User: What chemical problem does this site on excinuclease ABC subunit C, from the Bacteroidota/Chlorobiota group, pose for a nanobody?

Target: MNYFTYIIQSESTEKLYIGQTNNIQNRLLQHNSDISLSTKNKGPWKILFVKGFESRTEAILPEKKLKAFKNKQRILRWIELNSP

Starting nanobody: QVQLVESGGGSVQAGGSLRLSCVASGDVGSILTVGWFRQAPGKEREGVAALFIPANIAYYADSVKGRFTVSLDNAKNTVYLQMNSLKPEDTALYYCAAAGSYTPYWTRPEKYAYWGQGTQVTVSA

A model of the two together, with the target as the first chain:
Amino acid sequence: MNYFTYIIQSESTEKLYIGQTNNIQNRLLQHNSDISLSTKNKGPWKILFVKGFESRTEAILPEKKLKAFKNKQRILRWIELNSP
Amino acid sequence: QVQLVESGGGSVQAGGSLRLSCVASGDVGSILTVGWFRQAPGKEREGVAALFIPANIAYYADSVKGRFTVSLDNAKNTVYLQMNSLKPEDTALYYCAAAGSYTPYWTRPEKYAYWGQGTQVTVSA
């Protein structure tokens, strides 16, 4: 698996961030180091969801679906109810 | 598909140690999370430990924290559960489980797609 869809939550603001990446370890470090402009100054971040895919195209589809919810509680319920 | 095989179970006296192994085969590149569960007779299966592989983050149930350590040997596709300071209450059938995803709900068996057959751990007083 070389591509990942992920959801992180700010421990300070409780806001969610949804993304995809080909290097999940490095991307999580960037978010917690305030390098990413989209999450800067909102750390620390905790991981709520990660799923791997064989292609970027596959990883983008669930990213787009989750972003389209535009509702934190619906996303959190999806994470809790999501099965393999 | 993924296949998991546990080993390393056995009988020990309280205070002893055992190391369980979980060897993965098949589509091992799809695995993001390995969980260790245990089930004693008459009890529900409970989460003991888990490893989120990409970031090497380990999680533990409060009952085993400080006594158990999960680790990964990528070269052997093997996850270990090192169990120290064993107590009679740790007696159970131990399972490893694997998932292609991670969530904070690592103690929930339904979050895991693949399961081993289990290995028995018996701790006598």
């Amino acid at each position: 698996m070389n591509y990942f869809t992920y959801i992180i939550q700010s421990e300070s603001t409780e806001k969610l961030y949804i993304g995809q990446t080909n290097n999940i370890q490095n991307r999580l470090l960037q978010h917690n180091s305030d390098i990413s402009l989209s999450t800067k100054n909102k750390g620390p971040w905790k991981i709520l969801f990660v799923k791997g895919f064989e292609s970027r195209t596959e990883a983008i589809l669930p990213e787009k679906k989750l972003k389209a919810f535009k509702n934190k509680q619906r996303i959190l319920r999806w994470i809790e109810l999501n099965s393999p | 598909q993924v296949q998991l095989v546990e080993s390393g179970g056995g009988s020990v006296q309280a205070g002893g140690s055992l190391r369980l192994s979980c060897v993965a085969s098949g589509d091992v590149g799809s695995i993001l999370t390995v969980g260790w569960f245990r089930q004693a007779p008459g009890k529900e299966r409970e989460g003991v430990a888990a490893l989120f592989i990409p970031a090497n983050i380990a999680y533990y149930a409060d009952s085993v924290k400080g006594r158990f350590t999960v680790s990964l040997d990528n070269a052997k596709n093997t996850v270990y559960l090192q169990m120290n300071s064993l107590k009679p209450e740790d007696t159970a059938l131990y399972y490893c489980a694997a998932a292609g995803s991670y969530t904070p709900y690592w103690t929930r068996p339904e979050k895991y797609a693949y399961w081993g057959q289990g290995t028995q751990v018996t701790v006598s007083a």

Model: The binder must cover hydrophobic side chains on strands and helices while accommodating nearby charges and exposed backbone. All structures and binding outcomes here are computed predictions, not measurements. Numbering is sequential along each chain, without an antibody scheme.

User: With the starting nanobody as the baseline, characterise the binding outcome of P54S/E110T.

Model: Impaired binding is predicted. In CDR2, P54 rests against target I24, whereas serine only grazes F4, I24 and Q25. Binder position 110 stays peripheral, so losing the nonpolar ring is the likelier cause.

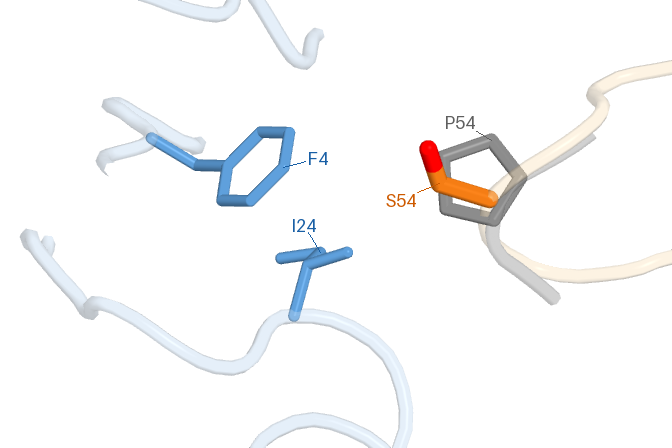
P54S beside target F4 and I24, with the old side chain gray, the new one orange and target residues blue. Here and below, any dashes link polar atoms that lie close in one sampled model; a bond that most other predictions lack is treated as absent in the text.

User: Would L32F/R108A hurt the binder's grip?

Model: Yes, the predicted grip is far weaker. In the baseline, CDR1's L32 sits against target F4, V50 and K51, and CDR3's R108 forms a salt bridge with target E80. The variant has no reliable pose, so crowding and charge loss cannot be separated.

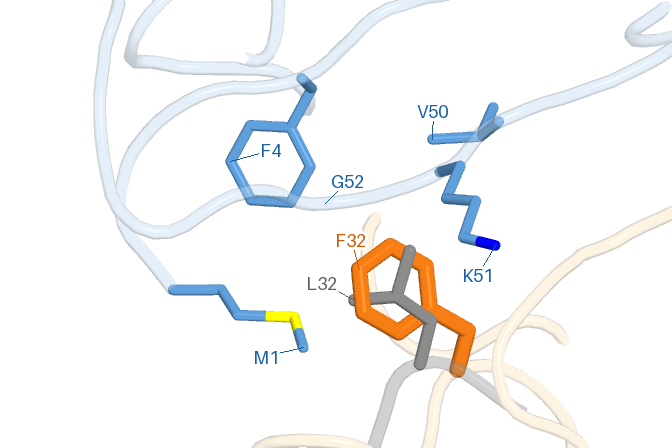
L32F beside target M1, F4, V50, K51 and G52.

User: Would F52M/Y102I/E110L bind less well than the baseline?

Model: Yes, less well in the model. F52 covers target I47 and V50, but methionine makes no lasting contact. In CDR3, I102 keeps tyrosine's backbone hydrogen bond to target V50 but packs against V50 instead of I47. Position 110 remains marginal. Uncovering the target's I47 may be the cost.

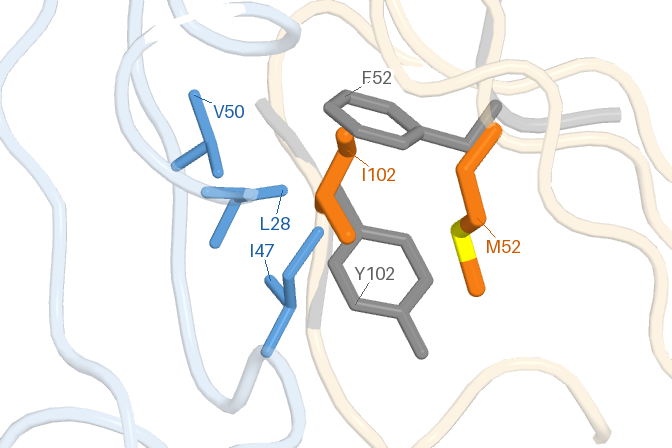
Y102I and F52M beside target L28, I47 and V50.

User: Does L32F/K111D sacrifice binding strength?

Model: Yes, a great deal of predicted strength, and no dependable pose emerges. K111 donates hydrogen bonds to the target backbone at I79, E80 and N82, which aspartate's side chain cannot do. L32F is also present, so neither substitution is isolated.

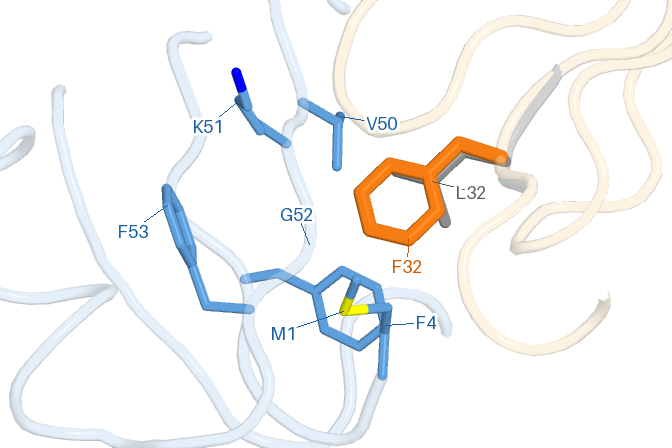
L32F, laid onto the earlier design's pose, beside target M1, F4 and V50 to F53.

User: Rate A58P/Y102F/Y112L as positive, negative or null for affinity.

Model: Positive, the predictions suggest, and it becomes the baseline. F102 preserves the packing on target I47 and the backbone bond to V50, so the hydroxyl appears dispensable. Binder position 58 still lacks steady contact, and 112 still brushes target P84. These contacts do not explain the gain.

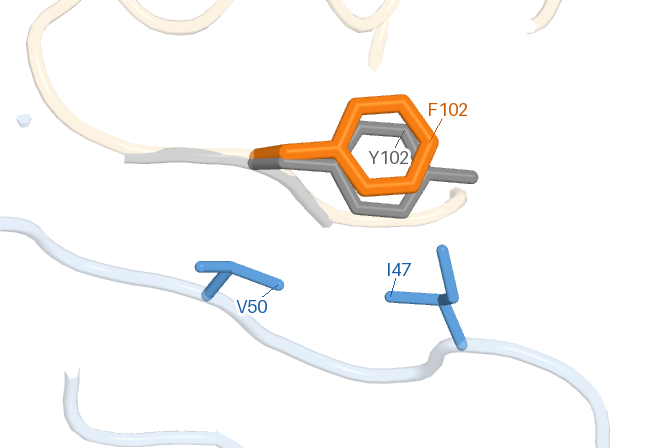
Y102F beside target I47 and V50.

User: Would Y105F bind better or worse than the baseline?

Model: Far worse, by prediction. CDR3's Y105 lies against target I79 and E80, while phenylalanine only skims P84. Neighbouring contacts shift too: T103 leaves target I79, and R108 trades packing on E80 for P84. This hydroxyl may help seat the loop, although no hydrogen bond from it is evident.

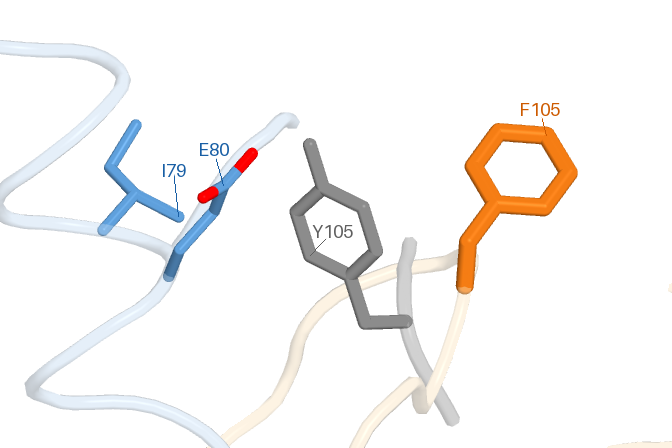
Y105F beside target I79 and E80.

User: How would you characterise S30L?

Model: Binding is predicted to be severely impaired. CDR1's S30 nestles against target M1, whereas leucine scarcely reaches M1 and E54. Farther away, T103 and Y105 both lose target I79, suggesting that the added bulk shifts the whole binder.

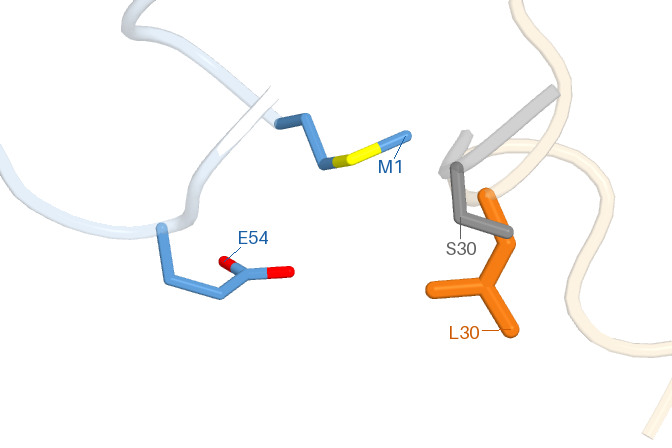
S30L beside target M1 and E54.

User: Would F52L/L112M weaken the grip?

Model: No, it is expected to improve it, and both substitutions join the baseline. L52 keeps target V50 but gives up I47, P54 gains target F4, and position 112 stays peripheral. S30 loses its packing on target M1, and K111 its bond to I79. Leucine may let CDR2 settle better, though neither substitution can take sole credit.

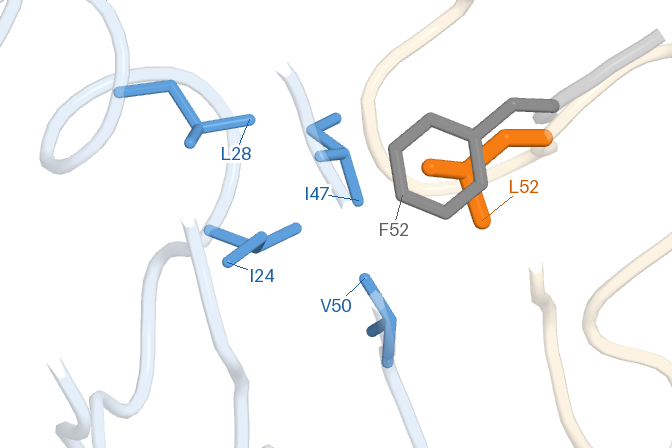
F52L beside target I24, L28, I47 and V50.

User: Would G29M/K111N bind less well?

Model: Yes, weaker binding is predicted. Binder position 29 only grazes target M1 either way. N111 rests on target S83 without lysine's bonds to the E80 and N82 backbone, and A113 loses target P84. Asparagine may be too short to replace lysine.

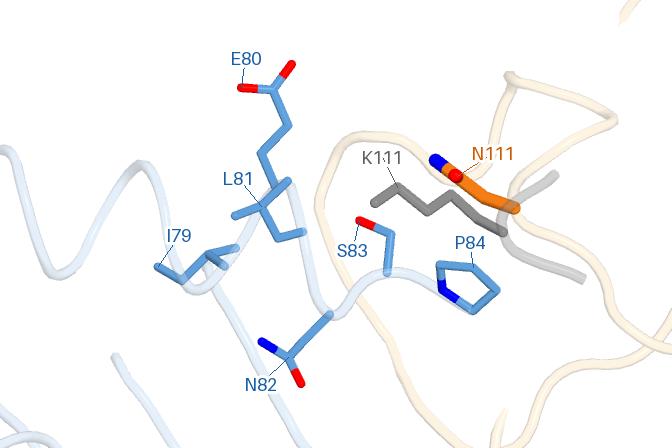
K111N beside target I79 to P84.

User: Does E110D cost any strength?

Model: No, predicted strength is preserved, and the baseline stays. Both acids merely brush target P84, so shortening this side chain probably matters little.

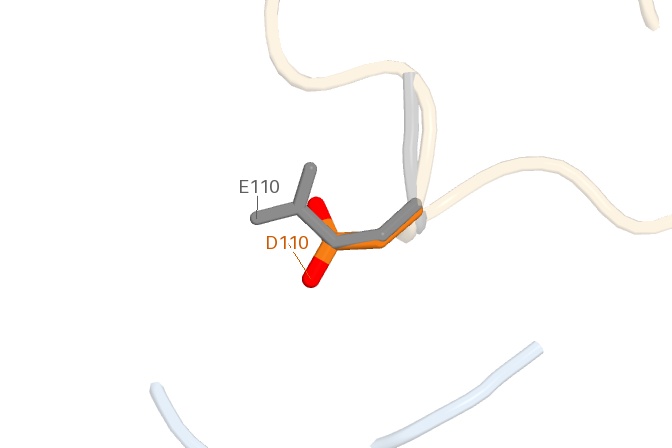
E110D, with no target residue close enough to be drawn.

User: Is P54M/M112F positive, negative or null for affinity?

Model: Negative, according to the model. P54 contacts target F4 and I24, but methionine keeps only F4, and L52 loses target V50. Position 112 remains marginal. As with serine earlier, the loop may miss proline's rigidity.

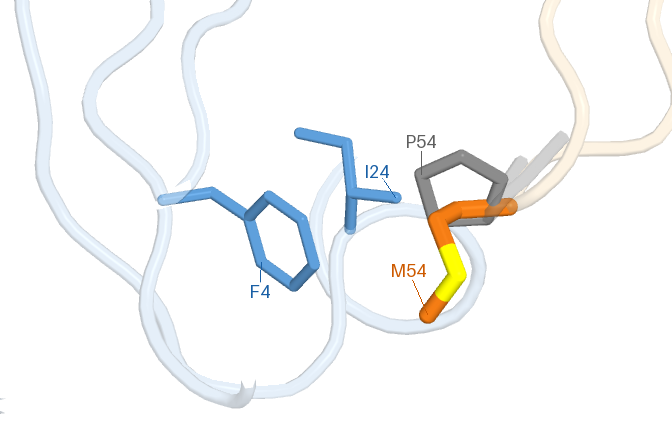
P54M beside target F4 and I24.

User: Would G29S/L32K/N56F bind better or worse?

Model: Much worse in the prediction, with no credible pose. G29 and N56 only skim target M1 and Q25, respectively. Lysine at 32 would bring positive charge to the target's hydrophobic F4 and V50, beside its K51, making it a plausible but unproven cause.

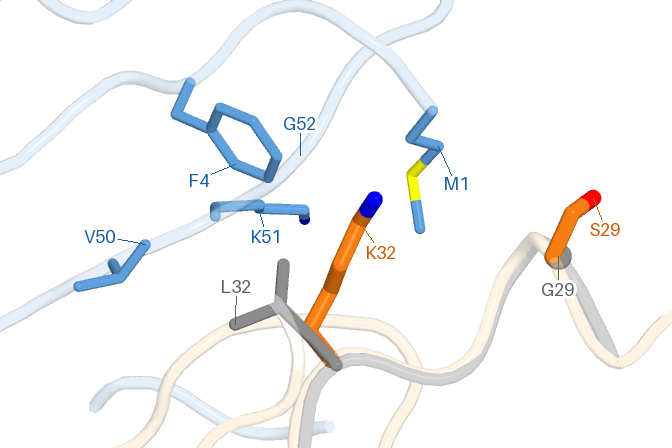
L32K and G29S, laid onto the earlier design's pose, beside target M1, F4, V50, K51 and G52.

User: Characterise the outcome of L32V.

Model: Improved binding is predicted, making this the baseline. Of leucine's target partners, F4, V50 and K51, valine keeps only V50, while L52 now reaches target I47. A compact hydrophobe may let neighbours fit more closely, consistent with the losses in variants carrying phenylalanine or lysine here.

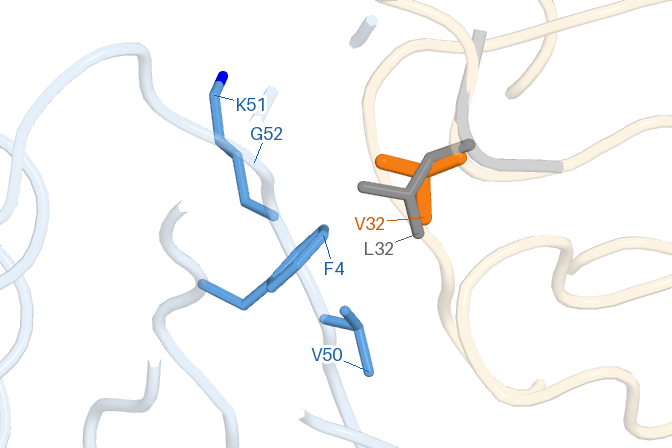
L32V beside target F4, V50, K51 and G52.

User: Would T103L/R108S hurt the grip?

Model: Yes, it is expected to weaken it greatly. L103 adds target F49 and S83 to threonine's contact with I79, but S108 loses the salt bridge to target E80. Y105 also leaves E80, and K111 loses its bond to target N82. The extra packing apparently cannot offset these polar losses.

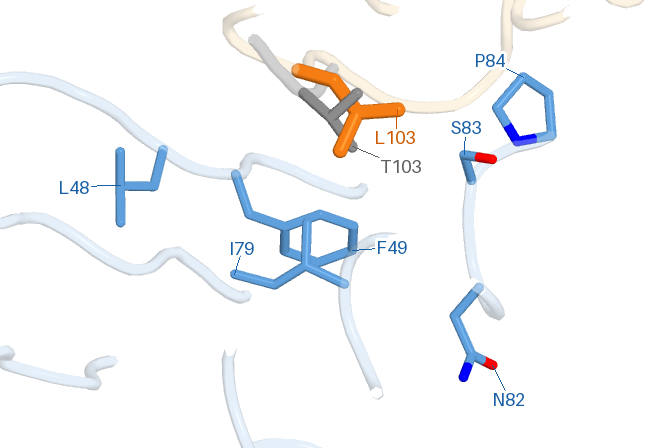
T103L beside target L48, F49, I79, N82, S83 and P84.

User: Would L52T/Y59N/F102R bind less well than the baseline?

Model: Yes, far less well by prediction, and no trustworthy pose is found. L52 and F102 both cover target I47, which Y59 grazes, and L52 also covers V50. Polar and charged replacements probably suit this greasy patch poorly.

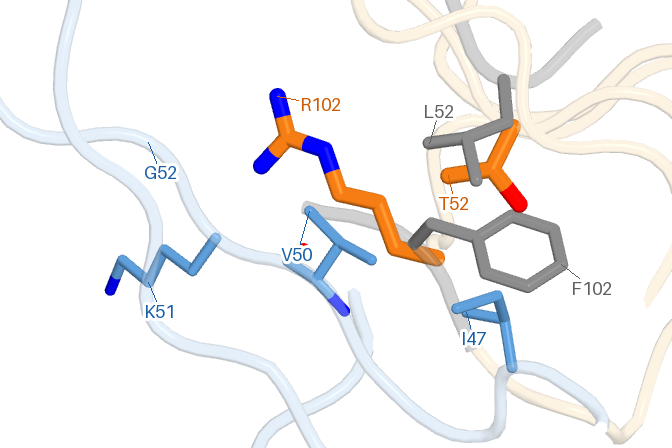
F102R and L52T beside target I47, V50, K51 and G52.

User: Does S30T/S101T sacrifice strength?

Model: No, computed strength holds about level, and the baseline is unchanged. Binder position 30 still brushes target M1. T101 keeps serine's packing on target K51 and exchanges a hydrogen bond to N82 for contact with F49, perhaps an even trade.

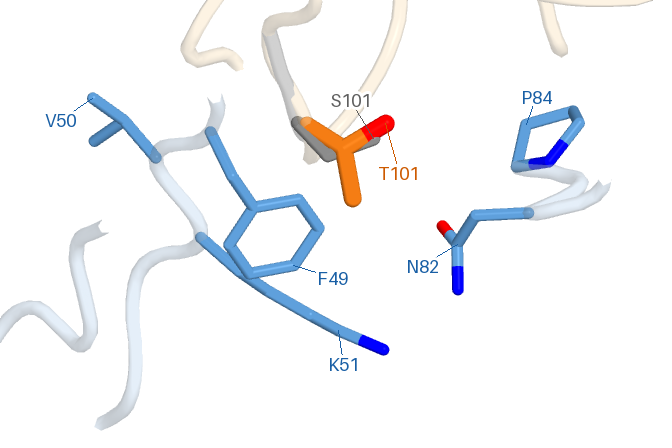
S101T beside target F49, V50, K51, N82 and P84.

User: Rate L52F/Y59L/R108K for affinity.

Model: Strongly negative in the model. F52 still covers target I47 and V50, but L59 loses tyrosine's light touch on I47, and V32 leaves V50. K108 hardly reaches target E80, so the salt bridge goes despite the retained charge. Arginine's reach may matter, though it is never changed alone.

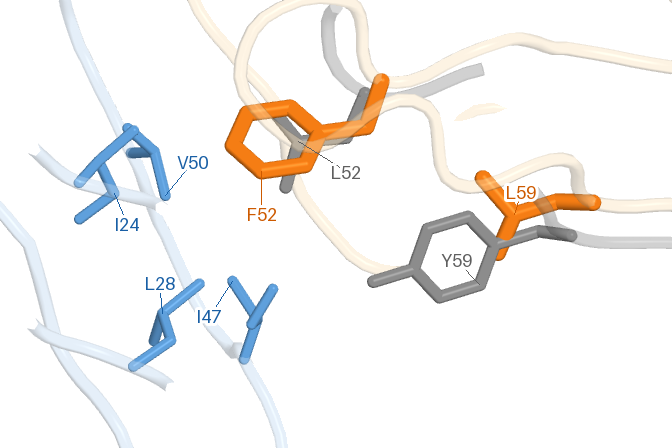
L52F and Y59L beside target I24, L28, I47 and V50.

User: Which design is best overall, and what does this target want?

Model: The best carries L32V/F52L/A58P/Y102F/Y112M. It is predicted to bind far better than the start, with a confidently modelled interface.

Final nanobody: QVQLVESGGGSVQAGGSLRLSCVASGDVGSIVTVGWFRQAPGKEREGVAALLIPANIPYYADSVKGRFTVSLDNAKNTVYLQMNSLKPEDTALYYCAAAGSFTPYWTRPEKMAYWGQGTQVTVSA

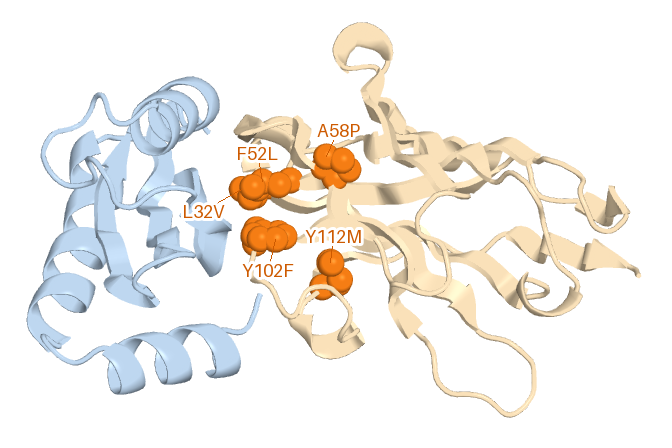
The whole final complex, with the target pale blue, the binder pale orange and side chains that differ from the start as orange spheres.

The predictions favor well-fitted hydrophobes over the target's strands: binder V32 on V50, L52 on I47 and V50, P54 on F4, and F102 on I47, with its backbone bonded to V50. Toward the target's C-terminus, they favor binder Y105 against I79 and E80, R108 paired with E80, and K111 donating hydrogen bonds to the backbone of E80 and N82.

Binder positions 30 and 101 appear to accept serine or threonine, and 110 either acid. The clearest things to avoid are leucine at 30 and removing the hydroxyl at 105. Variants with several substitutions also argue against bulk or charge at 32, polar residues at 52 and 102, and replacing P54, R108 or K111.